Side chains at the interface of a minibinder and a colicin E5-related ribonuclease

Let's begin with an arginine. It reaches out from a helix of our target, a colicin E5-related ribonuclease from Pseudomonadota, and offers a binder a positive charge, hydrogen-bond donors and a flat face to lie against. Every structure we discuss is modelled, and every effect on binding comes from a calculation rather than an experiment.

Here is the target: MLMPALCAGLTLIAQIQNGIGMPVANVTIDSKITGQLGARGWTQQGVRTVISDGPVGTTFDNRSASKTPDGLPRNDPASVYGSKNGYVVVNNRTGEVVQVSGKNGPGWIPDSRIQWK

And here is our starting design, a minibinder of 93 residues: QSPRELAEELRKELLRRLERLKRRNEGKKITKSMVEAEARRTISDFASKHGVTITYTISFIDYPKSPEADLQVTVTINGNTYTILIQDIEIND

Computed backbone of the complex, before any changes:
């Protein structure tokens, strides 16, 4: 019988690796992202809603130390939620919201570093 | 190469050139003027390399209490207009 805490941790990692996505309870939105939400057409609930719908793509979180809340760089796989017209990037290891897009219009050139499902 | 494909390649090149600008200026201030100048040079070099005329506008989107801004470049290539947005650029003053 596996210990509950170890078993729960392995289950979460397996869910993310199998494309189920980050459970909303594990998602964090720092003050930088919070300050961007309104101007980029998002609400806190809107972000959590698209995350609960499951991932629509993959990318990486390569933030330098100056851009992270703990001052440590990231080098982690990340999942993309929402759609090409408005998406959220979440770090698969930490649950941090890395980026919220604008609400994208016609003629938008997508970030080629995102791999869409 | 279609205008959309050119705009996609331009976006990649803009990002690359801005990352290079950051590396060259580590430990120094990077201003909006420096970022705009680099973007203008990048578009000029790209247009010359590919033998196309590119008309464009450059603007920034600021956020309260943030040292980061977004670079927006709207380009027109052969009558087709595209939006390139590079988010979360550290601007030190």
């Amino acid at each position: 019988m596996l210990m509950p805490a170890l078993c729960a941790g392995l289950t979460l990692i397996a869910q993310i690796q199998n494309g189920i996505g980050m459970p909303v309870a594990n998602v964090t939105i720092d003050s930088k992202i919070t300050g961007q939400l309104g101007a980029r057409g998002w609400t806190q609930q809107g972000v959590r809603t698209v995350i609960s719908d499951g991932p629509v793509g993959t990318t990486f979180d390569n933030r330098s130390a100056s851009k992270t809340p703990d001052g440590l760089p990231r080098n982690d796989p990340a999942s993309v939620y929402g759609s090409k017209n408005g998406y959220v990037v979440v770090n698969n290891r930490t649950g941090e919201v890395v980026q919220v897009s604008g609400k994208n219009g016609p003629g938008w050139i997508p970030d080629s570093r995102i791999q869409w499902k | 190469q279609s205008p959309r494909e050119l705009a996609e390649e331009l976006r990649k090149e803009l990002l690359r050139r801005l990352e290079r600008l950051k590396r060259r200026n580590e430990g120094k201030k990077i201003t909006k003027s420096m970022v705009e100048a680099e973007a203008r040079r990048t578009i000029s070099d790209f247009a010359s390399k590919h033998g196309v005329t590119i008309t464009y506008t450059i603007s920034f989107i600021d956020y309260p209490k943030s040292p980061e801004a977004d670079l927006q470049v709207t380009v027109t290539i052969n009558g087709n207009t595209y939006t390139i947005l590079i988010q979360d650029i550290e601007i030190n003053d």

That arginine is the target's R40. Together with K32, Q36, S66, K67 and Q99, it forms a polar, positively charged patch, which the binder meets with its loops and second strand. The binder's first helix and third strand meet another part of the target, the loop running from P106 to R113. Each round makes one swap in the working design, meaning the best design so far.

1. We start with E90K, in a binder loop, and predicted binding is sharply reduced. The glutamate accepts a hydrogen bond from the target's S66, whereas the lysine only grazes that residue. The swap also puts a positive charge near the target's K67, which probably adds to the cost. We keep E90.

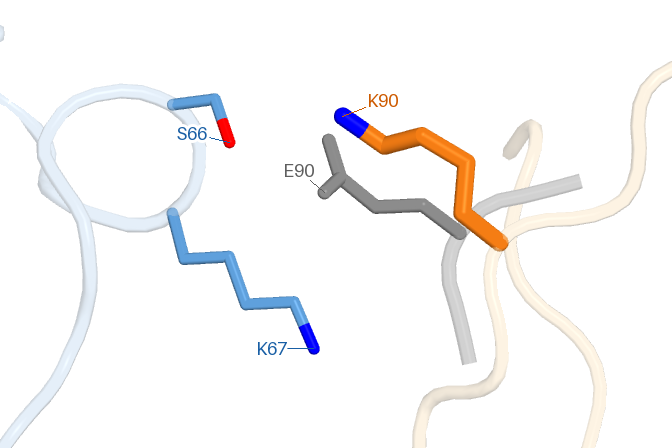
E90K beside target S66 and K67, with the old side chain in gray, the new one in orange and the target's residues in blue. The close-ups each come from a single predicted structure, whose polar contacts are dashed; the discussion ignores those that don't recur across predictions.

2. Y63Q, in another binder loop, gives a predicted loss. The tyrosine lies against the target's Q36, A39 and R40 and hydrogen-bonds to R40. Glutamine offers only a hydrogen bond to Q36, and the binder's Q87 loses its own bond to R40 as well. A polar contact seems a poor trade for a ring covering this helix, and Y63 stays.

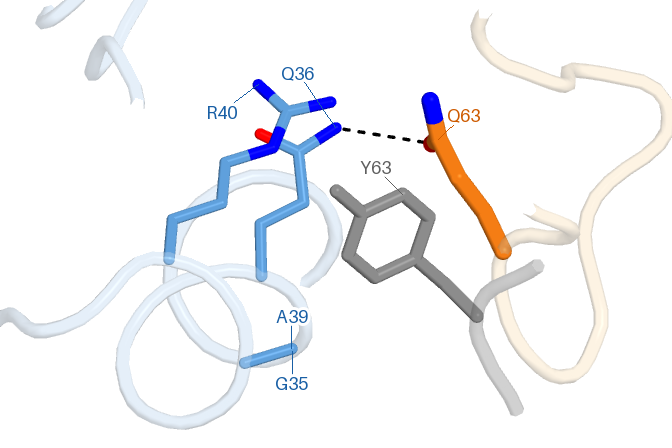
Y63Q with target residues G35, Q36, A39 and R40.

3. On the first helix, R11A is predicted to weaken binding. The arginine rests along the target's I109 and D111 and forms a salt bridge with D111, although it sits near the like charge of the target's R113. Alanine hardly reaches I109. Across the interface, the binder's Q87 gives up its hydrogen bonds to target R40 and Q99, while the binder's D88 picks one up with Q99. The lost reach and charge pairing are the likely cause, and we retain R11.

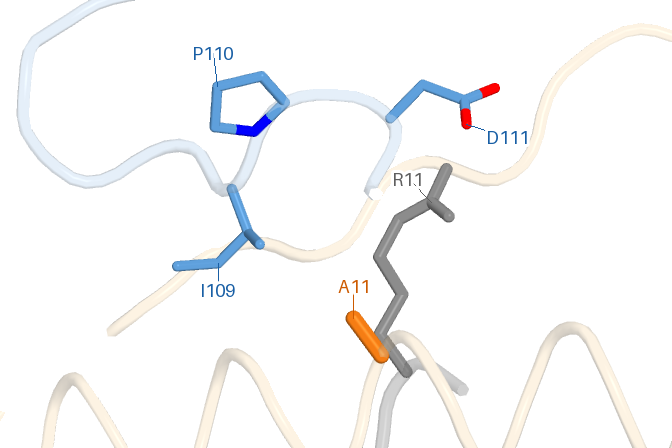
R11A next to the target's I109, P110 and D111.

4. The loop swap D88Y brings a large predicted loss. The aspartate forms a salt bridge with the target's R40, a hydrogen bond with Q36 and a backbone hydrogen bond with K67. With tyrosine, the binder cannot be placed reliably, so we have no new contacts to read. Presumably a bulky, neutral ring cannot stand in for a small acid among these polar groups.

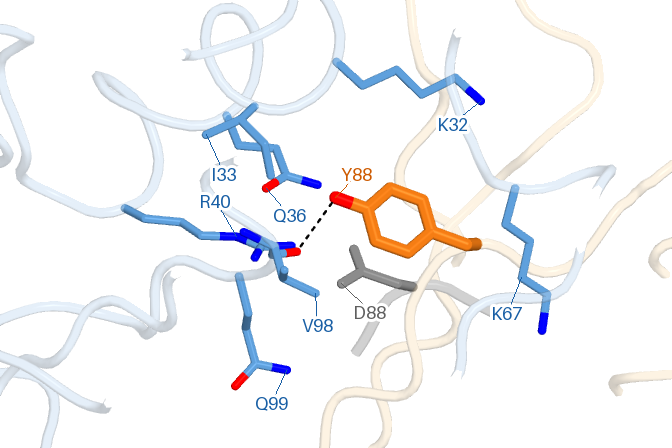
D88Y among target residues including K32, Q36, R40 and K67.

5. Next door, Q87Y improves predicted binding. The glutamine leans on the target's R40 and hydrogen-bonds to R40 and Q99. Tyrosine trades those bonds for packing against R40, Q99 and S101, plus a hydrogen bond to the backbone of G102. The broader surface and longer reach appear to outweigh a lost contact between the binder's L85 and the target's W108. Q87Y enters the working design.

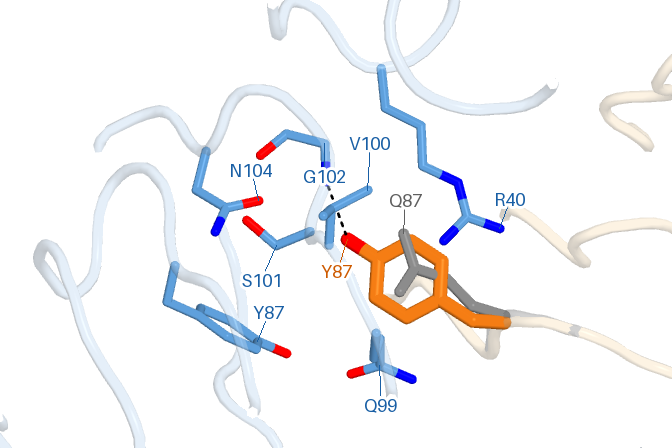
Q87Y with target residues including R40, Q99, S101 and G102.

6. D70S, on the second strand, is computed to be strongly unfavorable. The aspartate makes a salt bridge with the target's R40, which a neutral serine cannot do. The variant has no dependable modelled arrangement, so we can only infer that this charge pair helps seat the binder. D70 remains.

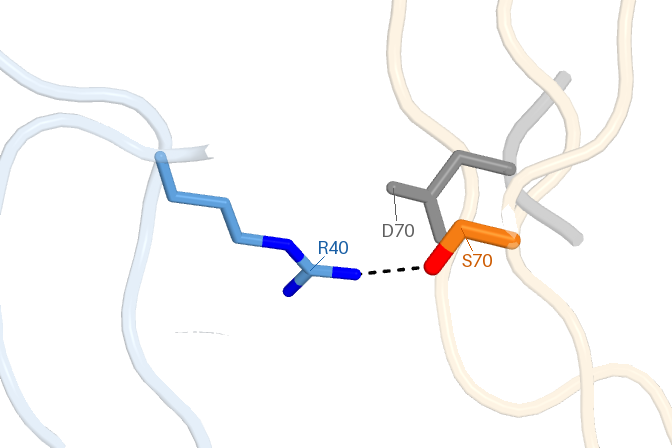
D70S and the target's R40.

7. R4K, near the start of the first helix, greatly reduces predicted binding. In the working design, the arginine hydrogen-bonds to the target's backbone at P106 and W108 and lies against I109. Lysine merely brushes I109, and the binder's L15 parts from the target's R113. Since the charge is unchanged, what probably matters is arginine's long reach and its forked array of hydrogen-bond donors.

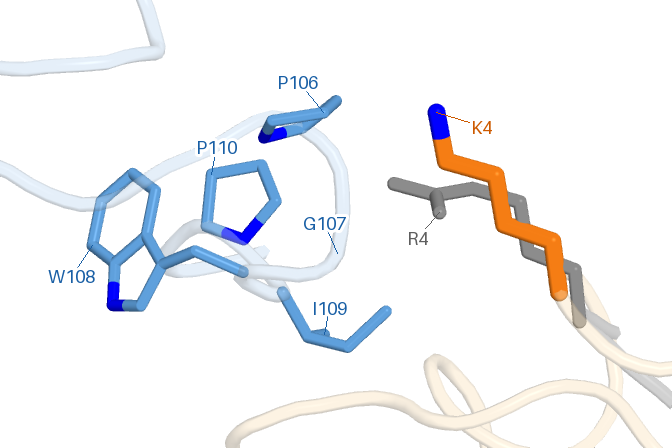
R4K alongside the target loop from P106 to P110.

8. R11I is predicted to weaken binding severely. Isoleucine still touches the target's I109, but the packing and salt bridge with D111 disappear. Along the binder's helix, R4 and A7 lose contact with I109, and R4 loses its bond to the target's W108 backbone. A hydrophobic contact alone seems insufficient here, and the branched side chain may disturb how the helix sits.

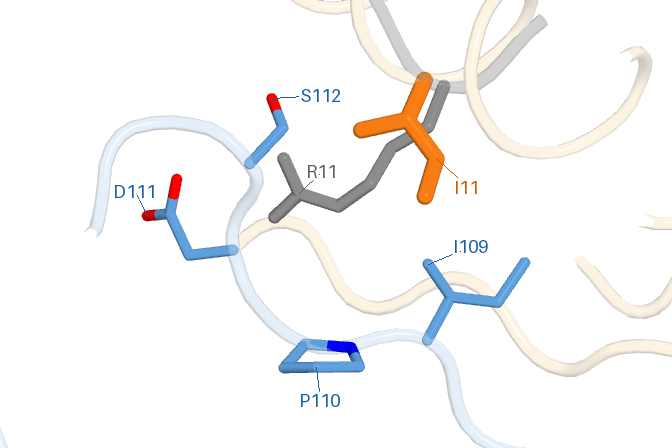
R11I facing target I109, P110, D111 and S112.

9. With Y63E we see a large predicted loss. Glutamate forms a salt bridge with the target's R40 and keeps contact with Q36, but it lacks the ring's packing on A39 and R40. The binder's E90 also comes away from the target's K67. Even a complementary charge apparently cannot repay the surface that tyrosine covers.

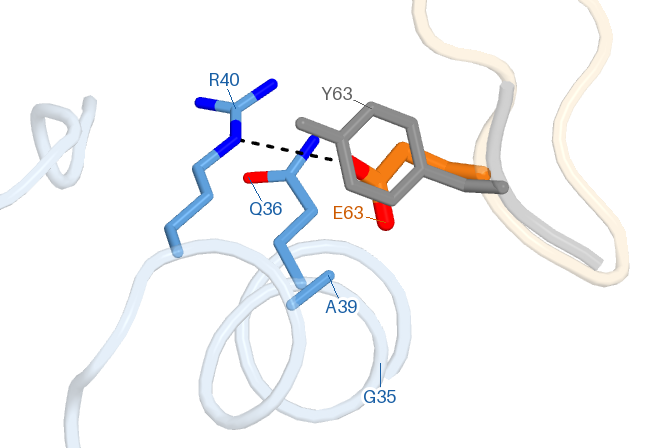
Y63E against the target's G35, Q36, A39 and R40.

10. At the same position, Y63N is computed to be highly unfavorable. Asparagine preserves a hydrogen bond to the target's R40 but none of the tyrosine's packing. New contacts arise, from binder S66 to target K32 and from binder Y87 to target W108, without making up the difference. Taken together, glutamine, glutamate and asparagine suggest that the ring itself is what counts, and Y63 is retained.

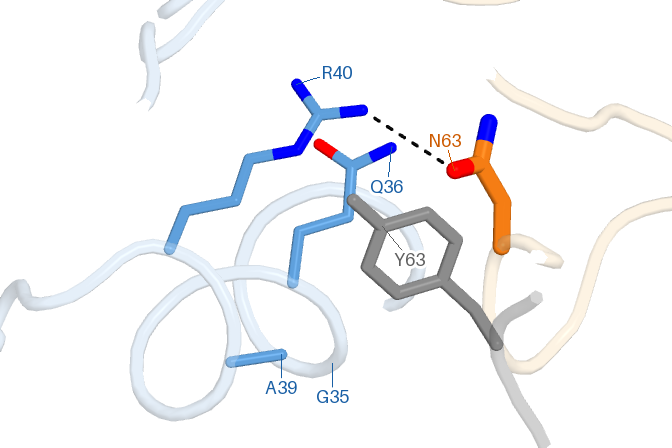
Y63N near target G35, Q36, A39 and R40.

11. A7S adds a hydroxyl on the first helix, and predicted binding falls steeply. Alanine sits against the target's I109, while serine finds no lasting partner. The whole binder shifts: its R4 and E8 leave I109, R4 loses its bond to the W108 backbone, and its Y63, P64 and S66 come to touch the target's G35, S31 and K32, respectively. A polar group is probably unwelcome in this close, hydrophobic spot.

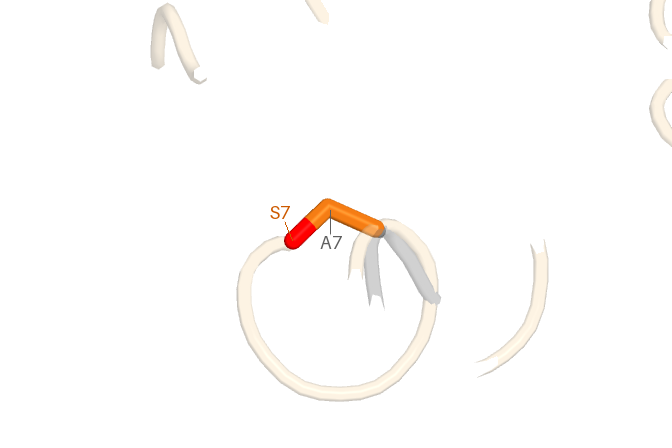
A7S, with the old binder laid onto the new pose and no target residue near enough to draw.

12. R11K leads to a predicted loss. Lysine keeps contact with the target's I109 and hydrogen-bonds to its backbone, but it does not engage D111 as arginine does, and the binder's L15 loses touch with the target's R113. Alanine, isoleucine and lysine all forfeit the D111 salt bridge, which points to that pairing as the reason arginine is preferred.

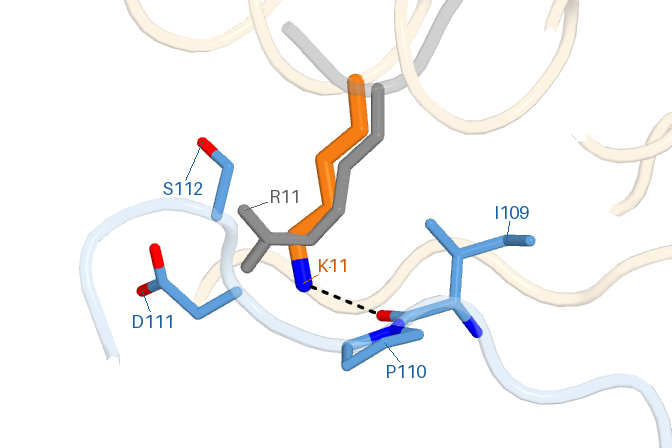
R11K with the target's I109, P110, D111 and S112.

13. D88E lengthens an acid by one carbon, and predicted binding is much reduced. The hydrogen bonds with the target's Q36 and K67 survive, but the salt bridge moves from R40 to K32. The binder's L15 and E90 also lose their packing on target R113 and K67, respectively. Alongside the tyrosine result, this suggests that the position needs an acid of just the length to meet R40.

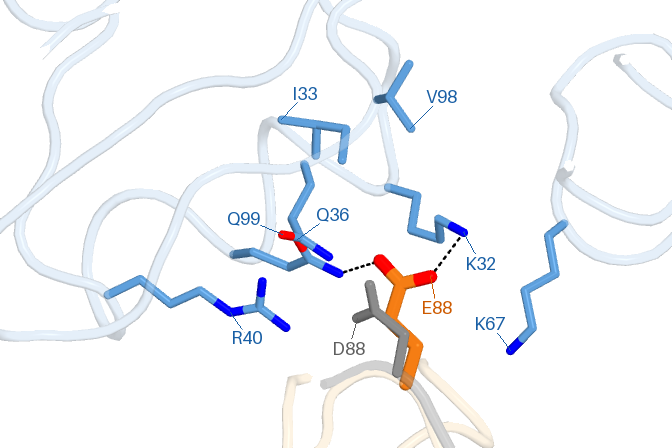
D88E amid target residues including K32, Q36, R40 and K67.

14. T83V, on the third strand, leaves predicted binding essentially unchanged. Threonine and valine make the same backbone-to-backbone hydrogen bonds with the target's G107 and I109. Both are beta-branched and suit a strand, so the hydroxyl appears dispensable. With no clear difference, the working design keeps T83.

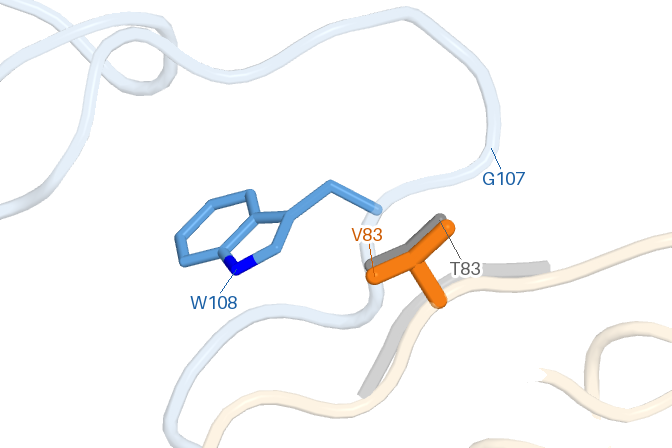
T83V beside target G107 and W108.

15. Its neighbor's swap, Y82T, produces a large predicted loss. The tyrosine lies over the target's G107 and I109, whereas threonine holds no consistent contact. The binder slides into another position, where its R4 and A7 lose I109 and R4 loses the W108 backbone. Its R11 now touches target G107, and its Y63 touches K32 and G35. We can infer that the ring helps hold helix and strand in register with the target's loop.

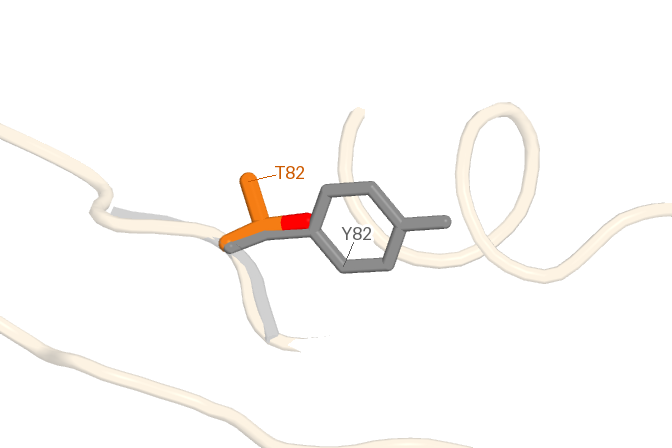
Y82T, with the old binder overlaid on the new pose and no target residue close enough to show.

16. On the second strand, E68W is computed to be unfavorable. Glutamate forms salt bridges with the target's K32 and K67, and tryptophan replaces them with packing on K32, S66 and K67. The binder's D88 gains a salt bridge to K32, but its E90 loses hold of target S66 and K67. These lysines seem better served by an opposite charge than by aromatic bulk, and E68 stays.

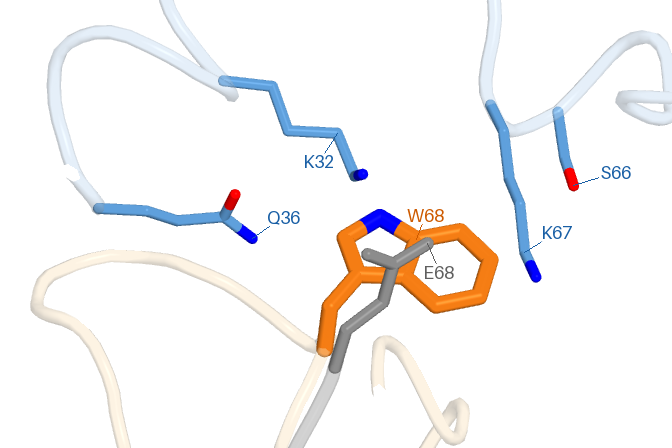
E68W with target K32, Q36, S66 and K67.

17. Back on the first helix, E8Y is predicted to strengthen binding. The glutamate touches only the target's I109. Tyrosine keeps that contact and extends across P110 and S112. Aromatic rings often pack well on proline, and the glutamate has no salt bridge with the target to lose, so the added coverage plausibly explains the gain. We carry E8Y forward.

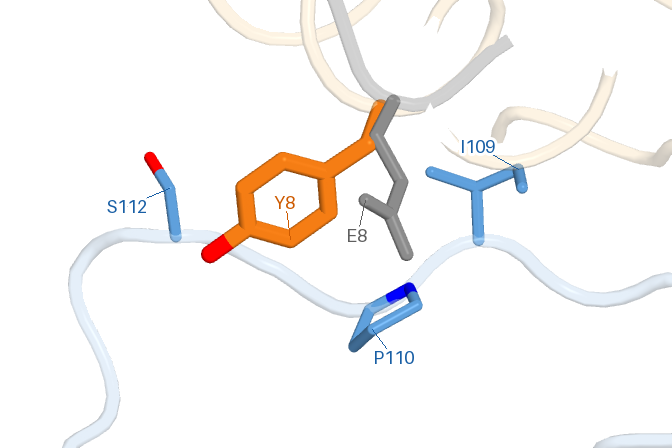
E8Y beside the target's I109, P110 and S112.

The best design overall combines Q87Y and E8Y. Its predicted binding is improved over the start, and its interface is modelled with confidence.

Here is its sequence: QSPRELAYELRKELLRRLERLKRRNEGKKITKSMVEAEARRTISDFASKHGVTITYTISFIDYPKSPEADLQVTVTINGNTYTILIYDIEIND

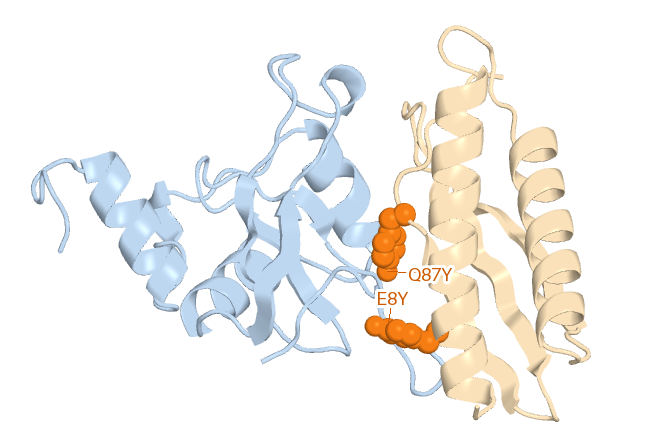
The whole final complex, with the target in pale blue, the binder in pale orange and the side chains that differ from the start as orange spheres.

So what does this target want from a binder? Around the target's R40, the predictions favor acids and aromatic rings together: the binder's D70 and D88 pair with the charge, while its Y63 and Y87 pack against the arginine and its neighbors. Toward the target's K32, S66 and K67, they favor keeping the binder's acidic E68 and E90.

Along the target loop around I109, they favor a small, nonpolar residue at binder position 7 and tyrosines at 8 and 82. Arginine is preferred at binder positions 4 and 11, where it reaches the target's backbone and D111, respectively. Binder position 83 works through its backbone and accepts threonine or valine.

The predictions argue against trading the interface tyrosines for smaller polar residues, removing or reversing the charges at binder positions 68, 70, 88 and 90, and assuming that similar residues are interchangeable. Lysine for arginine, glutamate for aspartate and serine for alanine all cost predicted binding where they are tried. The predicted gains come where a tyrosine spreads over more of the target while leaving the salt bridges in place.